Client: The target is holo-[acyl-carrier-protein] synthase from Actinomycetota: MVGVGVDVVDPVRFEQVLARRPALEERVFTPAERELAVGAQRLSRLSTRFAAKEAAWKALGVGMGAVGLRDVEVVGGGDEAPSLSLHGRAAALASRSGVRRWHLSLTHTERTAIAFVVAEGAPGASSPTADRPSGPHPVRLDDPLD

The starting minibinder is: SAEAKVAALERMAEEIDNPPALLYFTIKFYYFYDEALDRFGGNMTPEQREILRRFDRLAEEMREKYGDQFDGDDQ

Backbone model:
């Protein structure tokens, strides 16, 4: 196991952010993620996907700005189990850190969206801490209250 | 506490050094600013008023440095 991350987001508060700043949604989420976030499931899907992106950063041990939010993509989650697909600099970082496979679990209530992420490596894979991209300390990717 | 949240955001703002970091900060800033507004309501203590002033000053600072990238108004 290379690392693990968990993150929690309040869907109602997250929607308030997106409603006030509409341009943020397309900067944070891929078109595919946005296509799944429709109807009654919109808030839960966007908020769990944002939590998943944050949890992936924690699993890699990197700070804000090390990789883009759209470079960590949640695939599926409609009729099938969700999974992670990393792109660009996020994919390169994960490879250098020895990640072979990602595991993702999402759940939500009306006011709580949770993502749990495991970055799995090959047997004998190294911890990713020595080769982190620039950015703040990893603890700053957590909720500021933590 | 709300004080701890605004303090953390003040420190995060000092370390923004690329567009992805600014995007992430912007989301967290408004996430916690809206939380404070909801929690404090109409009859605020002097401490709560000062916390909101810190949020307001931070927002002004970010608008000055980053303009519409922070506000998300357009562009």
């Amino acid at each position: 196991m290379v690392g693990v991350g968990v993150d929690v987001v309040d869907p109602v508060r997250f929607e308030q952010v997106l409603a006030r700043r509409p341009a943020l949604e397309e900067r944070v989420f891929t078109p595919a993620e946005r296509e799944l976030a429709v109807g009654a499931q919109r808030l839960s899907r966007l908020s769990t996907r944002f939590a998943a992106k944050e949890a992936a950063w924690k699993a890699l041990g990197v700070g804000m700005g090390a990789v883009g939010l759209r470079d960590v993509e949640v695939v599926g989650g409609g009729d099938e189990a969700p999974s992670l697909s990393l792109h660009g600099r996020a994919a390169a970082l994960a490879s250098r850190s020895g990640v072979r496979r990602w595991h993702l679990s999402l759940t939500h209530t009306e006011r709580t969206a949770i993502a749990f992420v495991v970055a799995e490596g090959a047997p004998g894979a190294s911890s990713p801490t020595a080769d982190r991209p620039s950015g703040p300390h990893p603890v700053r990717l957590d909720d500021p209250l933590d | 506490s709300a004080e701890a949240k605004v303090a953390a955001l003040e420190r995060m703002a000092e370390e923004i050094d690329n567009p992805p970091a600014l995007l992430y900060f912007t989301i967290k800033f408004y996430y916690f600013y809206d939380e404070a507004l909801d929690r404090f309501g109409g009859n605020m203590t002097p401490e709560q008023r000062e916390i909101l002033r810190r949020f307001d000053r931070l927002a002004e600072e970010m608008r000055e440095k980053y303009g519409d990238q922070f506000d998300g108004d357009d562009q």

Consultant: Every effect I describe rests on a predicted structure, so structures and outcomes alike are computed, not measured.

Client: Does Thr26Val + Tyr30Phe in the binder hurt or help binding?

Consultant: It is predicted to help, and this candidate becomes the template, the design we build on. Phe30, in helix 2, gives up tyrosine's hydrogen bond to target Arg21 but keeps touching target Val17 and meets Arg20. Val26 has no steady contact, while helix 1 gains packing on target Leu145. A less polar surface may suit this site, but neither mutation can be credited alone.

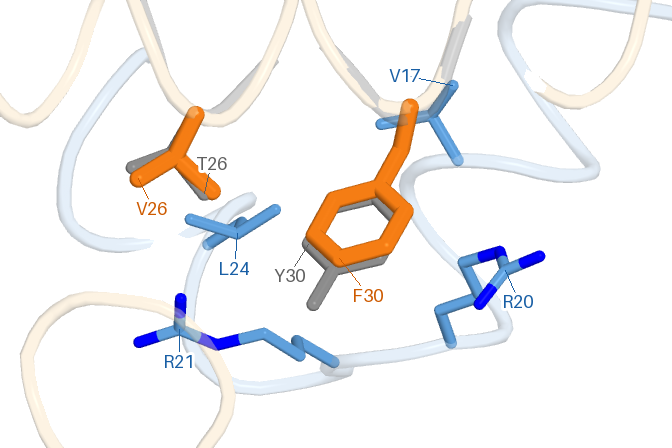
Tyr30Phe and Thr26Val, with old side chains gray, new ones orange, and target Val17, Arg20, Arg21 and Leu24 blue. Each close-up shows one of several predicted models, with close polar atoms joined by dashes; the text goes by what most predictions agree on, which may be fewer bonds.

Client: Does Asn18Met + Tyr24Phe cost us any binding?

Consultant: Yes, predicted binding falls sharply, and the binder cannot be placed reliably. In the template, Asn18 hydrogen-bonds to the backbone of target Gly65. Tyr24 sits among target Phe50, Trp57 and Met64 and hydrogen-bonds to Glu54. Both mutations remove a polar group, so either lost bond could be responsible.

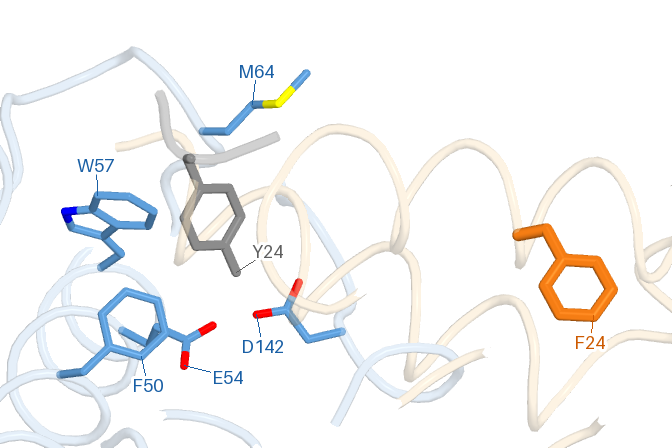
Tyr24Phe laid onto the template's pose, with target Phe50, Glu54, Trp57 and Met64.

Client: Does Leu9Tyr + Phe32Tyr + Glu35Asp bind more tightly than the template?

Consultant: No, less tightly, by prediction. Asp35 gains a salt bridge to target Arg13, but binder positions 8, 9, 12 and 32 all let go of target Leu145. That hydrophobic packing may be worth more than the new charge pair.

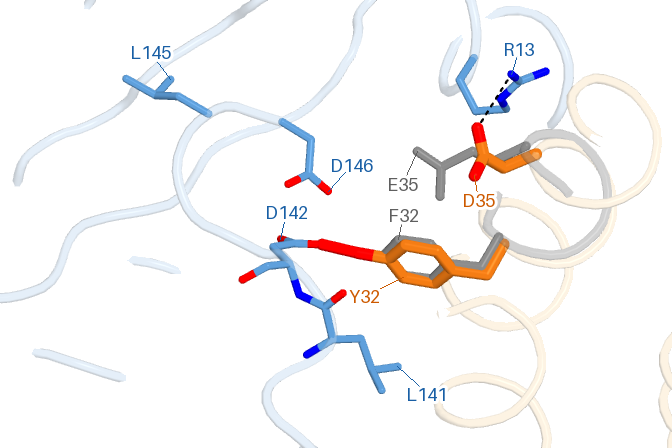
Phe32Tyr and Glu35Asp, with target Arg13 and Leu145.

Client: Is Tyr31Gln + Asp71Glu a help or a hindrance?

Consultant: A large predicted hindrance. Tyr31 hydrogen-bonds to the backbone of target Asp10 and lies against Arg13, Phe14 and Val17; glutamine keeps only Val17. Glu71 gains a salt bridge and a backbone hydrogen bond with target Arg21, apparently too little to replace the ring.

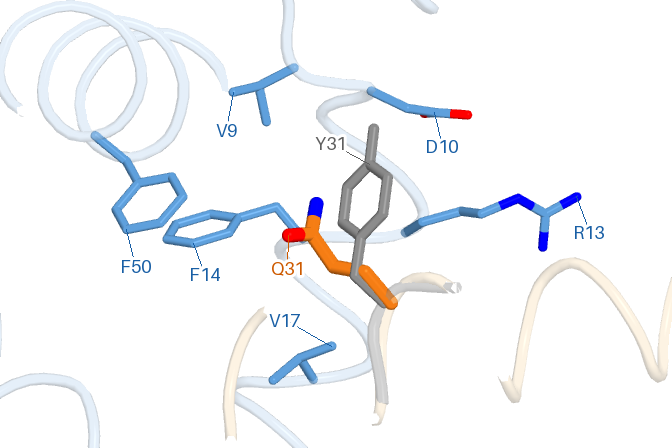
Tyr31Gln, with target Asp10, Arg13, Phe14 and Val17.

Client: Do we lose anything with Lys28Phe + Asp71Ala?

Consultant: Yes, a great deal of predicted binding, and no trustworthy pose emerges. Lys28 pairs with target Glu54 and hydrogen-bonds to the backbone of Leu145, which phenylalanine's side chain cannot do. Asp71 only grazes target Arg21, so I suspect the missing lysine.

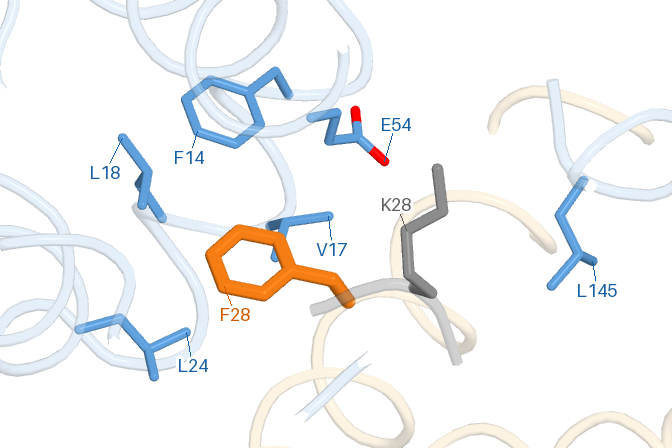
Lys28Phe laid onto the template's pose, with target Phe14, Glu54 and Leu145.

Client: Is Leu23Arg + Asp38Glu tighter than the template?

Consultant: No, it is modelled as far weaker. Leu23 rests against target Arg27, Val28 and Leu69. Arginine reaches target Leu24 but loses Val28 and Leu69, and brings its positive charge close to Arg27. Glu38 keeps the salt bridge to target Arg13, making repulsion and lost packing at position 23 the likelier cause.

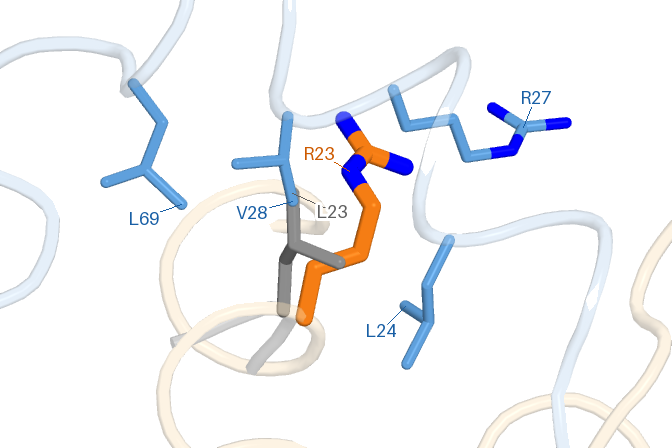
Leu23Arg, with target Leu24, Arg27, Val28 and Leu69.

Client: Does Leu23Thr + Asp73Leu hurt or help?

Consultant: It helps predicted binding and becomes the template. Small, polar Thr23 hydrogen-bonds to target Arg27 while still touching Leu69. In helix 4, Leu73 brushes target Arg20, Pro22 and Ala23, where aspartate had no steady contact, and binder Gly72 gains a backbone hydrogen bond with Ala23. Either mutation could supply the gain.

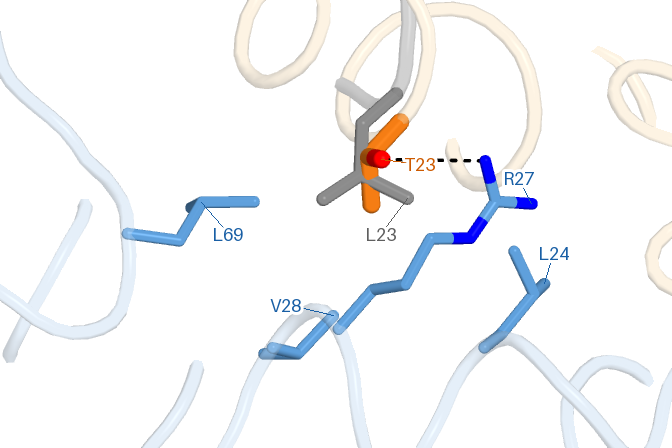
Leu23Thr, with target Leu24, Arg27, Val28 and Leu69.

Client: Is there a cost to Tyr33Arg + Arg53Ala + Asp74Ala?

Consultant: No, predicted binding improves, and all three enter the template. Binder positions 33 and 53 have no steady contact before or after. Position 74 trades a salt bridge with target Arg27 for a backbone hydrogen bond to Arg21. Binder Ile27 and Leu73 both gain contact with target Leu24, so better hydrophobic packing may explain the result.

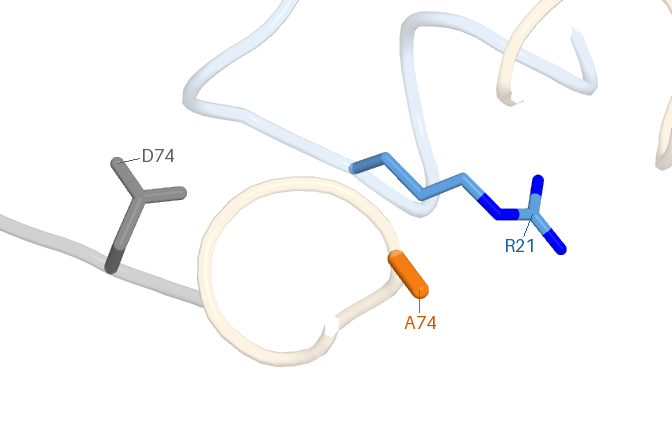
Asp74Ala, with the old binder laid onto the new pose and target Arg21 drawn.

Client: Does Tyr31Trp + Ala74Ser hold the target more tightly?

Consultant: No, the predicted hold is weaker. Trp31 covers target Val9, Asp10, Arg13 and Phe14 but lacks tyrosine's hydrogen bond to Asp10. Ser74 also loses the backbone bond to target Arg21. A bigger ring seemingly cannot make up for those bonds.

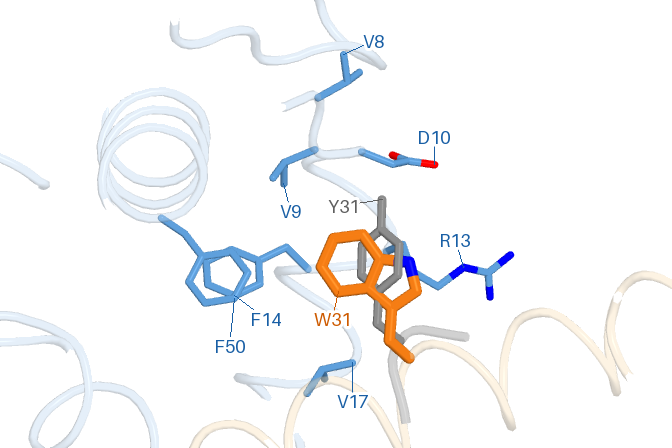
Tyr31Trp, with target Val9, Asp10, Arg13 and Phe14.

Client: Tell me whether Thr23Trp + Leu73Gln hurts or helps.

Consultant: It hurts in the prediction. Position 23 moves from target Leu69 to Arg27. Gln73 hydrogen-bonds to the backbone of target Arg20 but abandons leucine's packing on Leu24 and Arg27, and binder Ala74 loses its hydrogen bond. Bulk at 23 or polarity at 73 could be to blame.

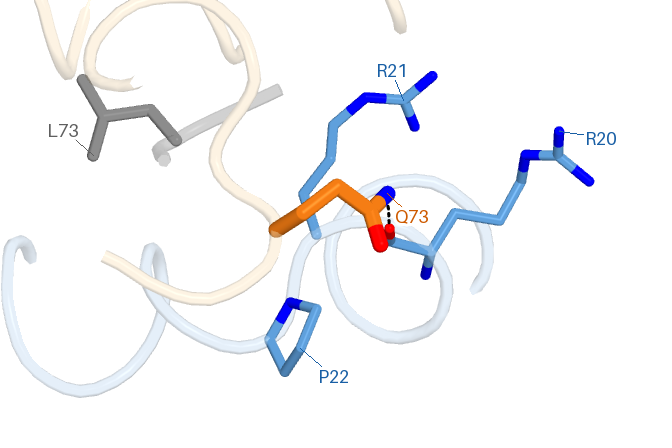
Leu73Gln, with the old binder laid onto the new pose and target Arg20, Arg21 and Pro22 drawn.

Client: Does Val26Thr + Phe32Asn sacrifice any binding?

Consultant: Yes, the computed loss is large, with no dependable pose. Val26 now touches target Leu24, where a hydroxyl may be unwelcome. Phe32 has no steady contact in this template, so the contacts explain little. Both mutations add polarity and might unsettle the binder's own fold.

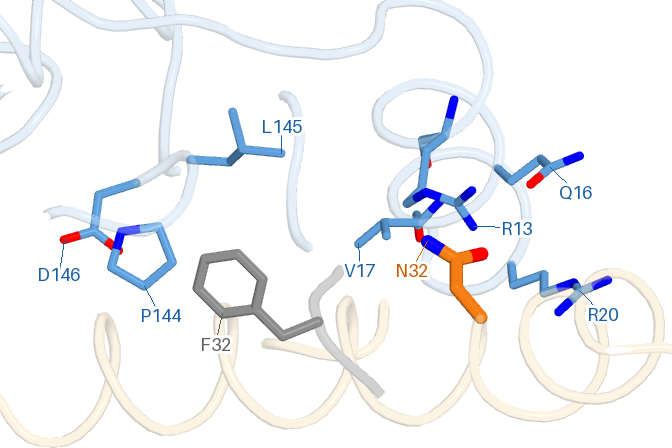
Phe32Asn laid onto the template's pose, with target Arg13, Val17 and Leu145.

Client: Does Pro20Val + Phe30Leu tighten binding?

Consultant: No, predicted binding is far weaker, and the binder shifts. Pro20 only skims target Gly68 and Leu69, whereas valine presses against both and Gly65. Leu30 keeps target Val17 but loses Arg21, and binder Tyr24, Lys28 and Leu73 each lose some packing. Either mutation might disturb how helix 2 sits.

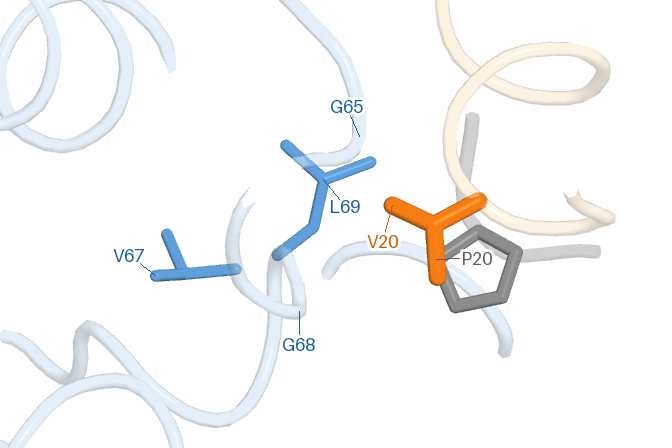
Pro20Val, with target Gly65, Gly68 and Leu69.

Client: Does Tyr24Met + Tyr31Arg + Ala74Glu do harm or good?

Consultant: Severe harm is predicted, and the placement becomes uncertain. The candidate removes both rings and their hydrogen bonds to target Glu54 and Asp10. That fits the earlier losses when either tyrosine changes, although Glu74 may contribute by disturbing the backbone bond to target Arg21.

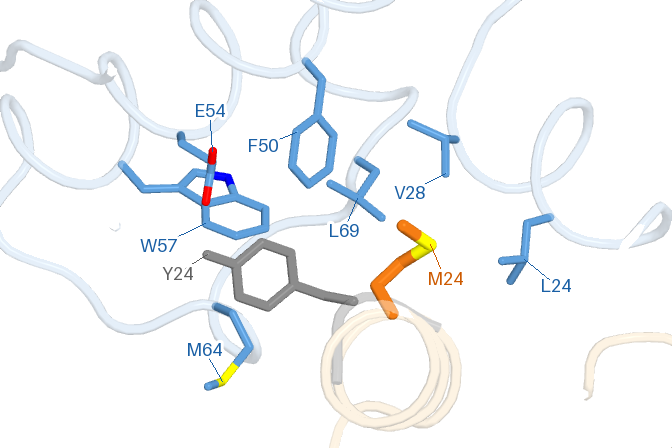
Tyr24Met laid onto the template's pose, with target Phe50, Glu54, Trp57 and Met64.

Client: Do we pay anything for Ile27Glu + Leu73Met?

Consultant: Yes, heavily by prediction, and no convincing pose remains. Ile27 lies against target Phe14, Leu24 and Phe50, a hydrophobic patch where burying a charge should be costly. Methionine seems a milder replacement for Leu73, which rests on target Leu24 and Arg27.

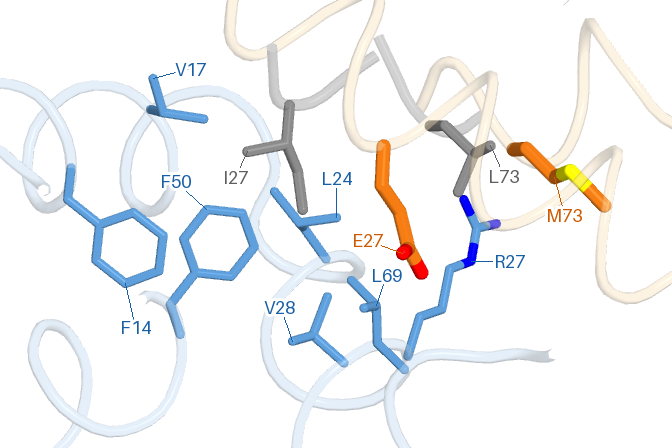
Ile27Glu and Leu73Met, with target Phe14, Leu24, Arg27 and Phe50.

Client: Is Lys5Leu + Pro20Thr a tighter binder?

Consultant: No, it is predicted to bind about as tightly, so the template stays. Position 5 has no steady contact either way. Thr20 gains packing on target Gly65, Gly68 and Leu69, while binder Thr23 and Tyr24 lose Leu69. Valine touches the same loop, which hints that Phe30Leu drives that earlier loss.

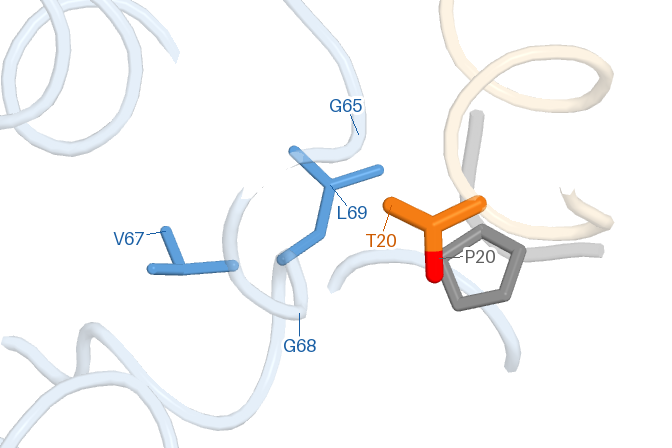
Pro20Thr, with target Gly65, Gly68 and Leu69.

Client: Does Asp17Asn + Lys28Asp help or hurt?

Consultant: It hurts predicted binding badly. Binder position 17 makes no steady contact in either form. Asp28 replaces the salt bridge to target Glu54 with a like charge, the pose moves, and binder Tyr24 loses its hydrogen bond to Glu54. Repulsion is the probable cause, despite a new salt bridge to target Arg140.

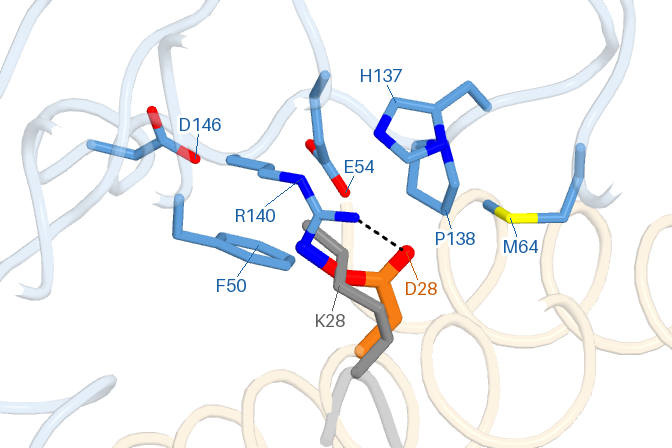
Lys28Asp, with target Phe50, Glu54 and Arg140.

Client: Which design comes out best?

Consultant: The one carrying Leu23Thr + Thr26Val + Tyr30Phe + Tyr33Arg + Arg53Ala + Asp73Leu + Asp74Ala, predicted to bind far better than the start: SAEAKVAALERMAEEIDNPPALTYFVIKFFYFRDEALDRFGGNMTPEQREILARFDRLAEEMREKYGDQFDGLAQ

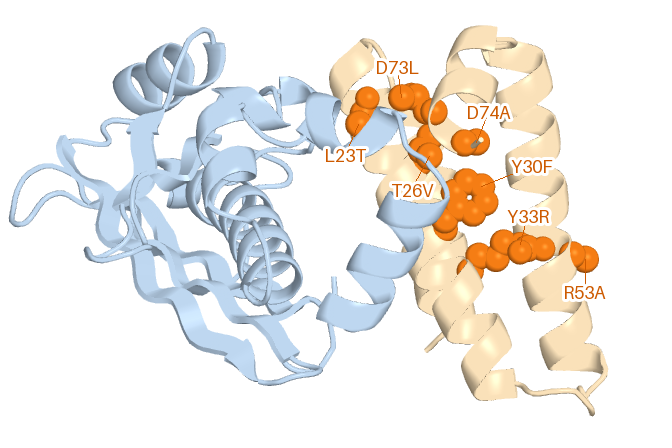
The final complex, with the target pale blue, the binder pale orange and side chains that differ from the start as orange spheres.

Client: What does this target want from a binder?

Consultant: The predictions favor an interface carried by helix 2, though each position's role is inferred from combined mutations. Tyrosines at 24 and 31 join ring packing with hydrogen bonds to target Glu54 and the Asp10 backbone. Hydrophobic Ile27 covers target Phe14, Leu24 and Phe50, and positive Lys28 pairs with target Glu54.

Around that core, they favor a small polar residue at 23, valine at 26, phenylalanine at 30, and nonpolar Leu73 and Ala74, with Asn18 kept for its bond to target Gly65. They disfavor replacing either tyrosine or Lys28, putting an acid at 27, or putting arginine or tryptophan at 23. Extra salt bridges at the edge do not rescue predicted binding in candidates that lose these central contacts.